# Shaping a minibinder against a DUF2249 protein

The target is a DUF2249 domain-containing protein from Burkholderiales: MKPLACETTLALCGLEPPEPMERVLAALRTLAHDAYLRMVIDREPVPLFALLSRGGFEYEVRGPASGRYEIDIWRHG

The starting design is a 75-residue minibinder: SEEEAREEAEFLVPVLSTLYEEFLGKDPRTEPPYERLLPRFERARALAEGGAGDPAAVARELLEIFREVARVLGA

The site centres on the target's nonpolar M21, L25, P47 and L51, bordered by its charged E22, R29, R43 and R54. Binder helix 1 runs from target R29 to R54, while helix 3 and the tail lie near target P18, M21 and P47. All structures and binding effects here are computed guesses, presumably reasonable but not measured. Substitutions always refer to the binder.

## Helix 3 and the middle of helix 1

With L73→I and A75→L, predicted binding holds steady. Position 73 still meets target P47. L75 keeps the contact with target M21, adds a backbone hydrogen bond to it and reaches P45 and P47. The extra contacts bring no clear gain, so the starting design stays.

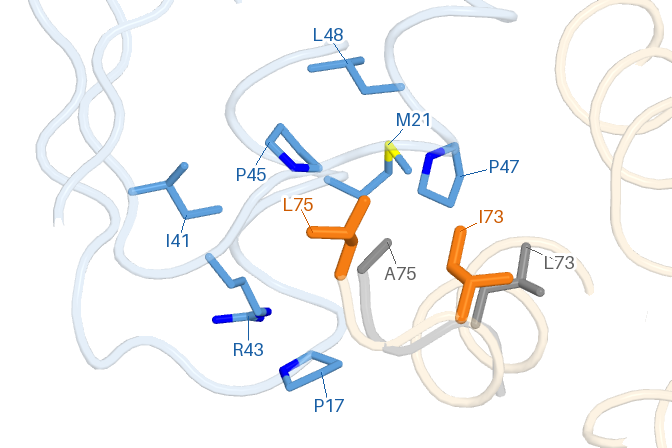
A75→L and L73→I near target M21, P45 and P47, with old side chains gray, new ones orange and target residues blue. These views use one predicted model apiece and draw its polar contacts as dashes; the text counts only contacts that most of the models share.

The F66→N, R67→V, L73→I variant is predicted to bind far worse and cannot be placed reliably on the target. It gives up a ring lying against target M21, E22 and L25, and the arginine that forms a salt bridge with that same E22. Either loss could contribute.

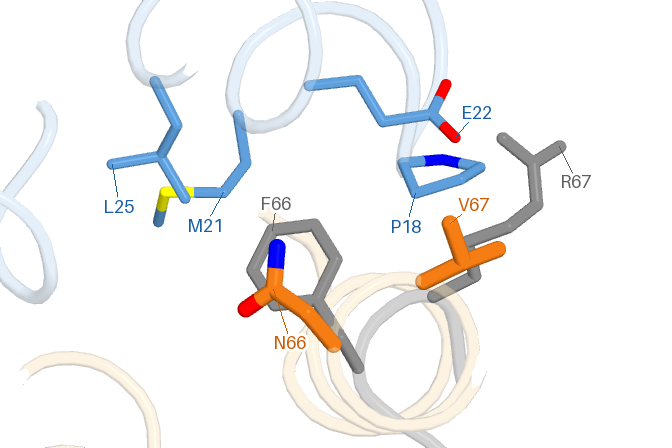
R67→V and F66→N beside target P18, M21, E22 and L25.

The expected effect of E2→R, T18→I and I65→V on affinity is beneficial, and all three enter the best design so far. Only position 18 consistently touches the target, keeping L51 and R54 while leaving A50. Isoleucine plausibly suits target L51 better than polar threonine does, though the other substitutions may contribute.

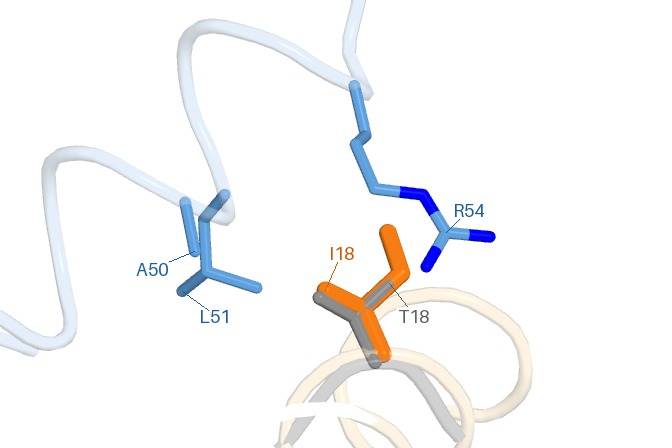
T18→I beside target A50, L51 and R54.

With E7→D and I18→M, modelled binding drops sharply. Position 7 still grazes target R29, and M18 still meets target L51 and R54, so the contacts do not explain the drop.

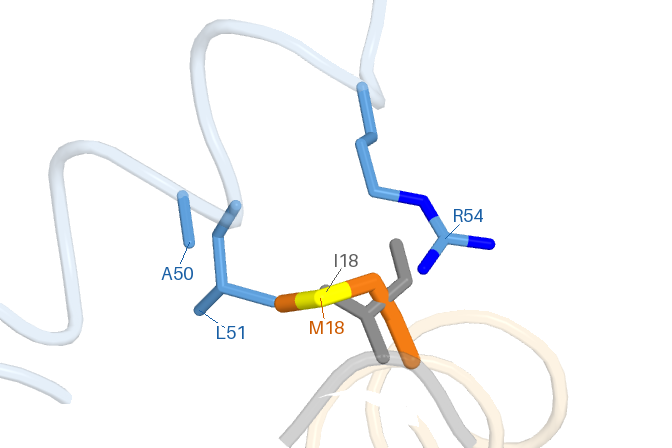
I18→M beside target A50, L51 and R54.

## Helix 3 opposite target P18 and E22

The E8→K, R67→W variant is predicted to bind much worse. Tryptophan stays against target P18 and E22, but a hydrogen bond replaces the salt bridge to E22. Position 8 still skims target R29, now with a like charge. Poorer charge matching at either place is a possible cause.

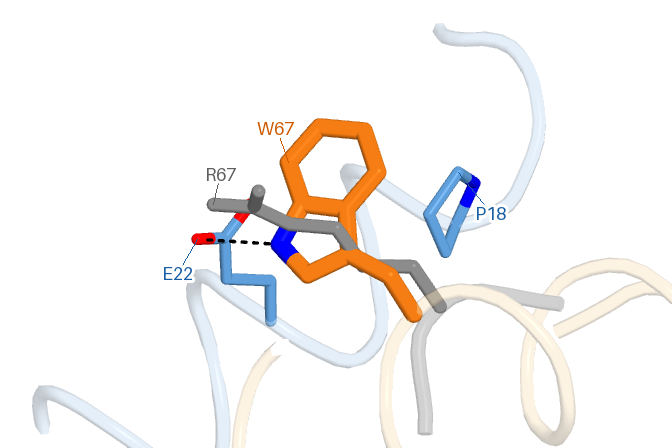
R67→W beside target P18 and E22.

For Y34→F with F66→S, the computed effect on affinity is beneficial, and both are carried forward. Position 34 makes no lasting target contact, and S66 gives up the ring's contacts with target M21, E22 and L25. Meanwhile, binder E8, F11 and E22 gain packing against target R29, L28 and R54, respectively. Removing the ring may let helix 1 settle closer, but neither substitution is tested alone.

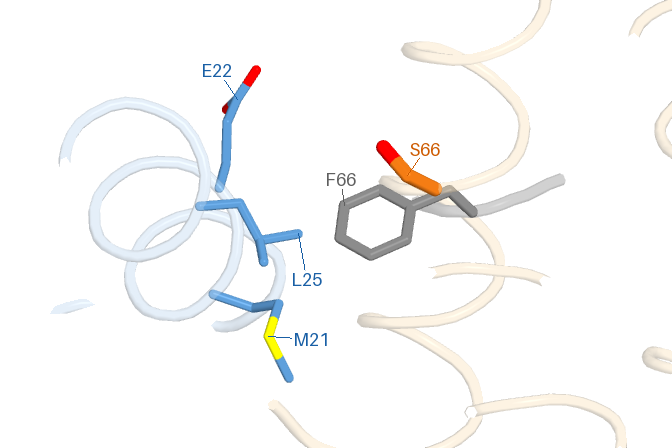
F66→S beside target M21, E22 and L25.

With E4→L, R67→K and A70→S, predicted binding is about level, and the best design so far stands. Position 4 loses a glancing contact with target R29. Lysine keeps both target P18 and the salt bridge to target E22, while serine meets target P18 and M21 as alanine does. Preserving charge at 67 and small size at 70 appears sufficient here.

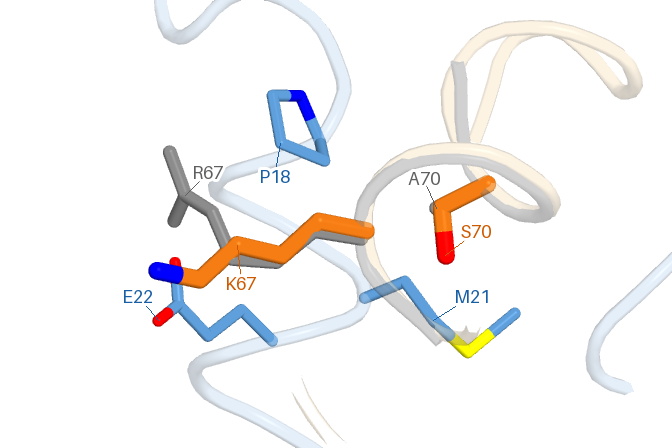
A70→S and R67→K beside target P18, M21 and E22.

## Helix 1 between target R29 and R54

The F11→Y, I18→L variant is expected to bind far worse. L18 retains target L51 and R54, but Y11 trades packing against target L25, L28 and R29 for a hydrogen bond to the L25 backbone. Binder E8, V15 and E22 also lose packing, suggesting that the added hydroxyl, the reshaped side chain at 18, or both unsettle the helix.

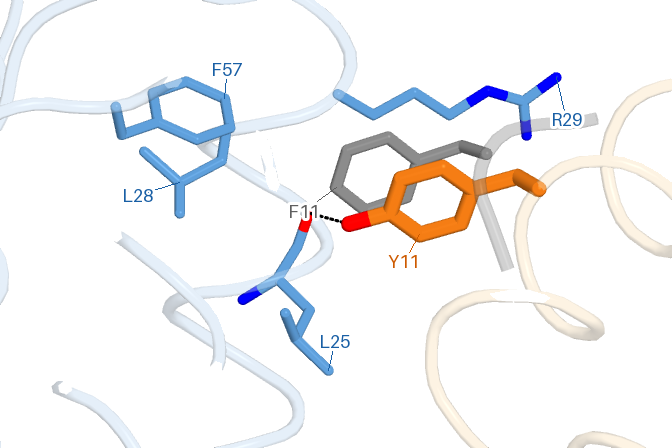
F11→Y among target L25, L28, R29 and F57.

The predicted effect of E7→Y, E8→W and A75→M on affinity is strongly detrimental. W8 adds target A26 to its contact with R29, and M75 extends beyond target M21 to P47 and L48. However, Y7 loses the salt bridge that E7 makes with target R29 in the best design so far. More nonpolar contact apparently fails to make up for removing the acids near this arginine.

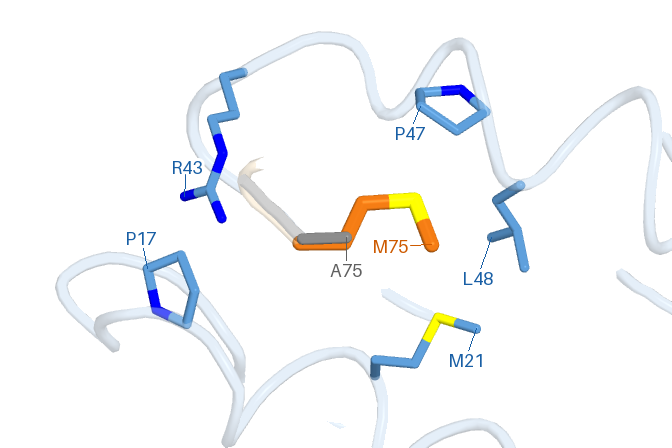
A75→M near target M21, P47 and L48.

With F11→L, E21→I and E22→Y, modelled binding falls steeply, leaving no dependable complex. The binder loses its ring against target L25, L28 and R29, along with the glutamates that pair with target R54. Their shares of the damage cannot be separated.

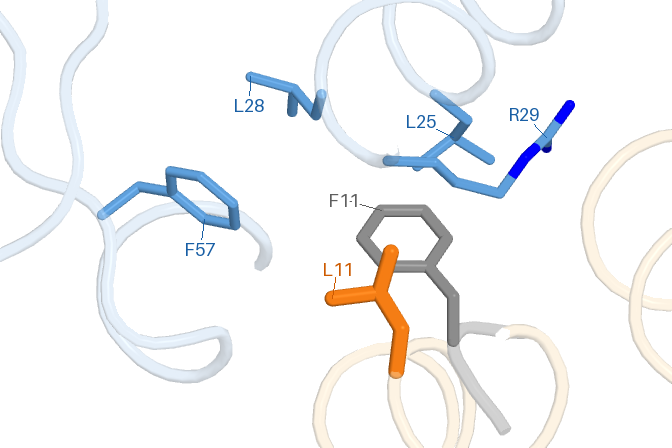
F11→L among target L25, L28, R29 and F57.

The E7→A, E21→Y variant is predicted to bind worse. A7 only brushes target R29, and Y21 rests against target R54. Each replaces a salt-bridging glutamate, which suggests that these arginines favor an opposite charge over simple contact.

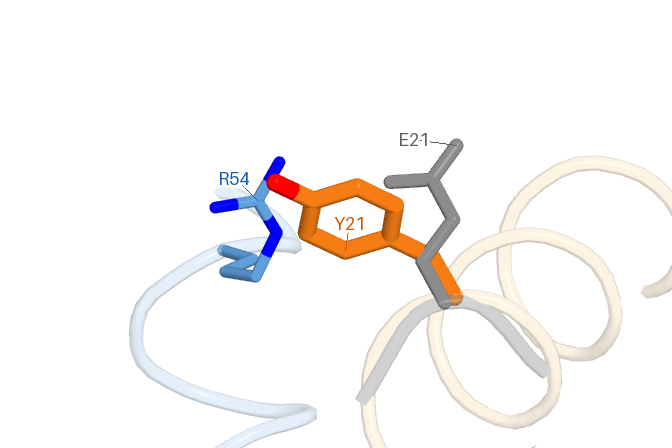
E21→Y beside target R54.

For E22→A with R71→N, the expected effect on affinity is severely detrimental, and the binder's placement becomes uncertain. Beforehand, binder E22 lies against target A50 and pairs with R54, while binder R71 touches target P18. The shorter, neutral replacements probably cannot fill those roles.

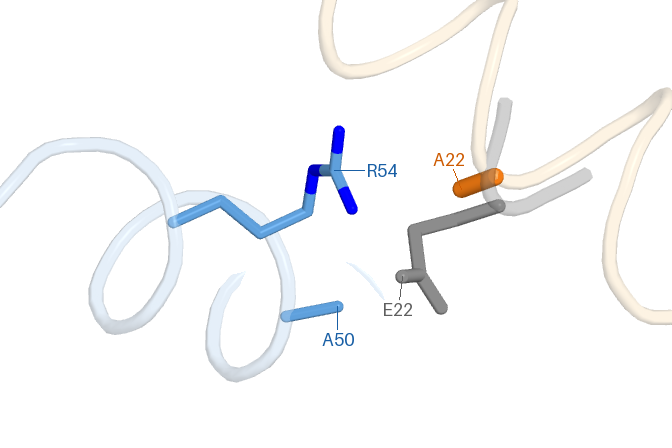
E22→A beside target A50 and R54.

## Around target P18, M21 and L25

With R67→H, L73→A and G74→A, computed binding drops greatly, and no reliable arrangement emerges. The original residues supply the salt bridge to target E22, packing against target P47 and a backbone hydrogen bond to target R43. Mostly neutral histidine, a shorter side chain at 73 and a less flexible backbone at 74 could each interfere.

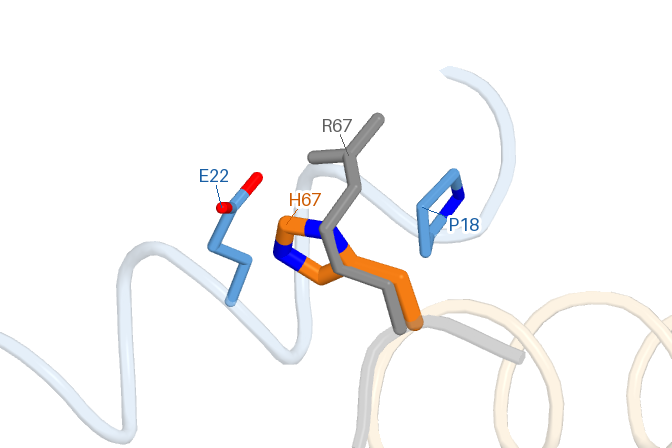
R67→H near target P18 and E22, with the variant overlaid on the earlier design's pose.

The F11→M, R67→Y variant is predicted to bind far worse, with a position too uncertain to assign contacts. Flexible methionine may substitute poorly for the flat ring against target L25 and L28, and tyrosine offers target E22 no positive charge.

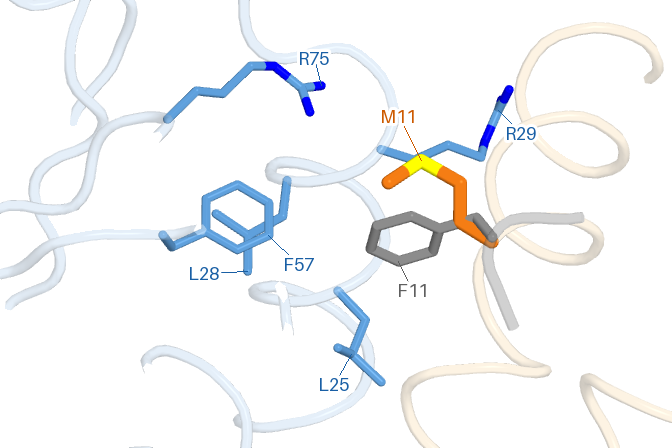
F11→M near target L25, L28 and R29, with the variant overlaid on the earlier design's pose.

From L16→I, G50→R and A57→E, essentially no effect on affinity is expected. None of these positions engages the target consistently before or after, which fits the result. They are not carried forward.

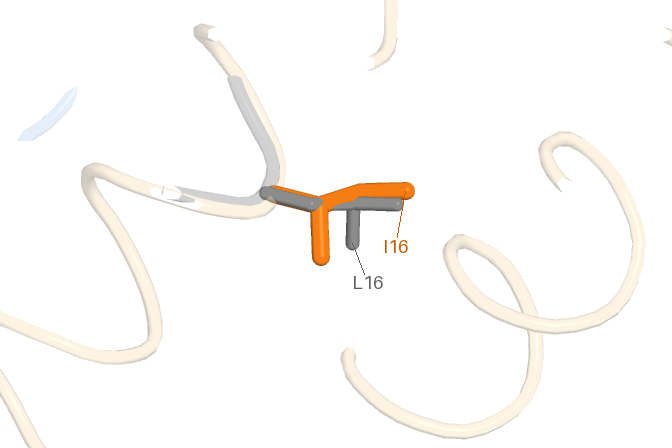
L16→I, with no target residue near enough to draw.

With V15→F, R67→L and A70→I, predicted binding falls sharply. F15 adds target M21 to its contacts with L25 and L51, I70 keeps target P18 and M21, and L67 loses the salt bridge to target E22. The tail also loses its backbone hydrogen bonds to target R43 and M21, and its packing against M21. Extra bulk near that methionine may push the tail away.

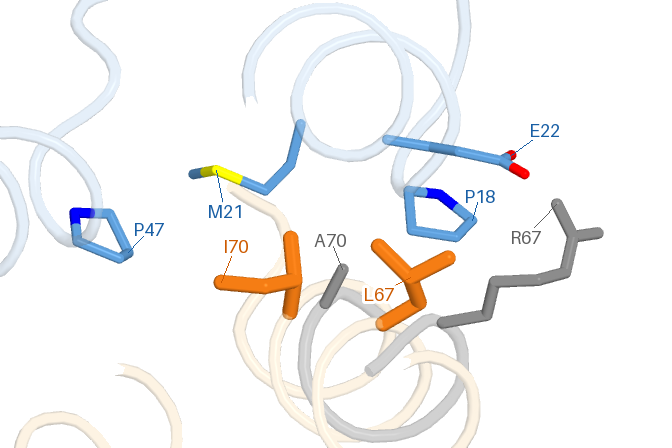
A70→I and R67→L near target P18, M21, E22 and P47.

The V15→P, Y20→F, A70→V variant is expected to bind worse. Position 20 stays out of regular contact, and V70 keeps target P18 and M21. P15 retains target L51 but loses L25. Binder E8 gains a salt bridge with target R29, yet binder E8, F11 and E22 lose packing against target R29, L28 and R54, respectively. Proline may distort helix 1, though bulk at 70 could also matter.

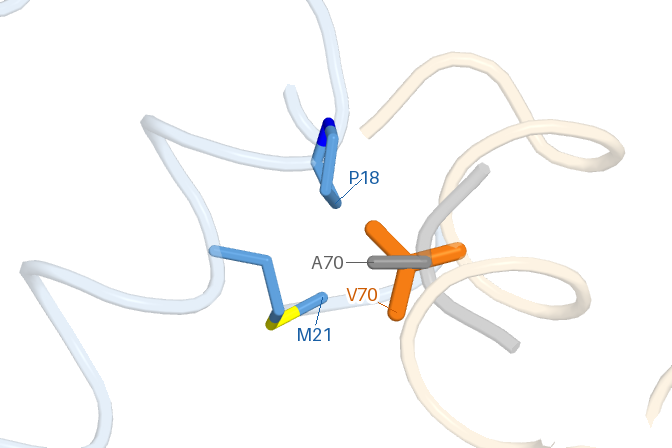
A70→V beside target P18 and M21.

## The whole interface

The best design overall carries E2→R, T18→I, Y34→F, I65→V and F66→S. It is predicted to bind far better than the starting design, with a confidently modelled interface.

Its sequence is: SREEAREEAEFLVPVLSILYEEFLGKDPRTEPPFERLLPRFERARALAEGGAGDPAAVARELLEVSREVARVLGA

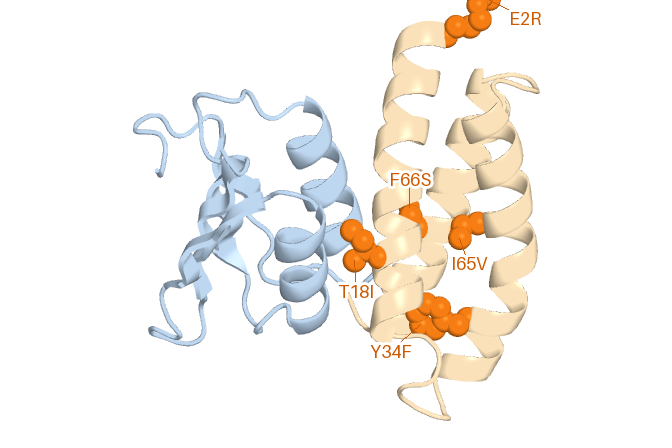
The final complex, with the target pale blue, the binder pale orange and side chains that differ from the start as orange spheres.

Because every variant combines substitutions, the preferences of single positions remain inferences. The predictions favor a nonpolar stripe on binder helix 1: phenylalanine at 11 against target L25 and L28, then V15, I18 and L19 around target L51, and F23 against target P47. They favor acids at both ends of that stripe, with binder E7 and E8 facing target R29, and binder E21 and E22 facing target R54.

On helix 3, they favor arginine or lysine at 67 for target E22, a small residue at 70, and leucine or isoleucine at 73. Position 66 needs no ring and is serine in the best design. Binder G74 and A75 offer backbone hydrogen bonds to target R43 and M21. The predictions argue against neutralizing the salt bridges, replacing F11, putting proline at 15, or adding bulk merely to touch more of the target.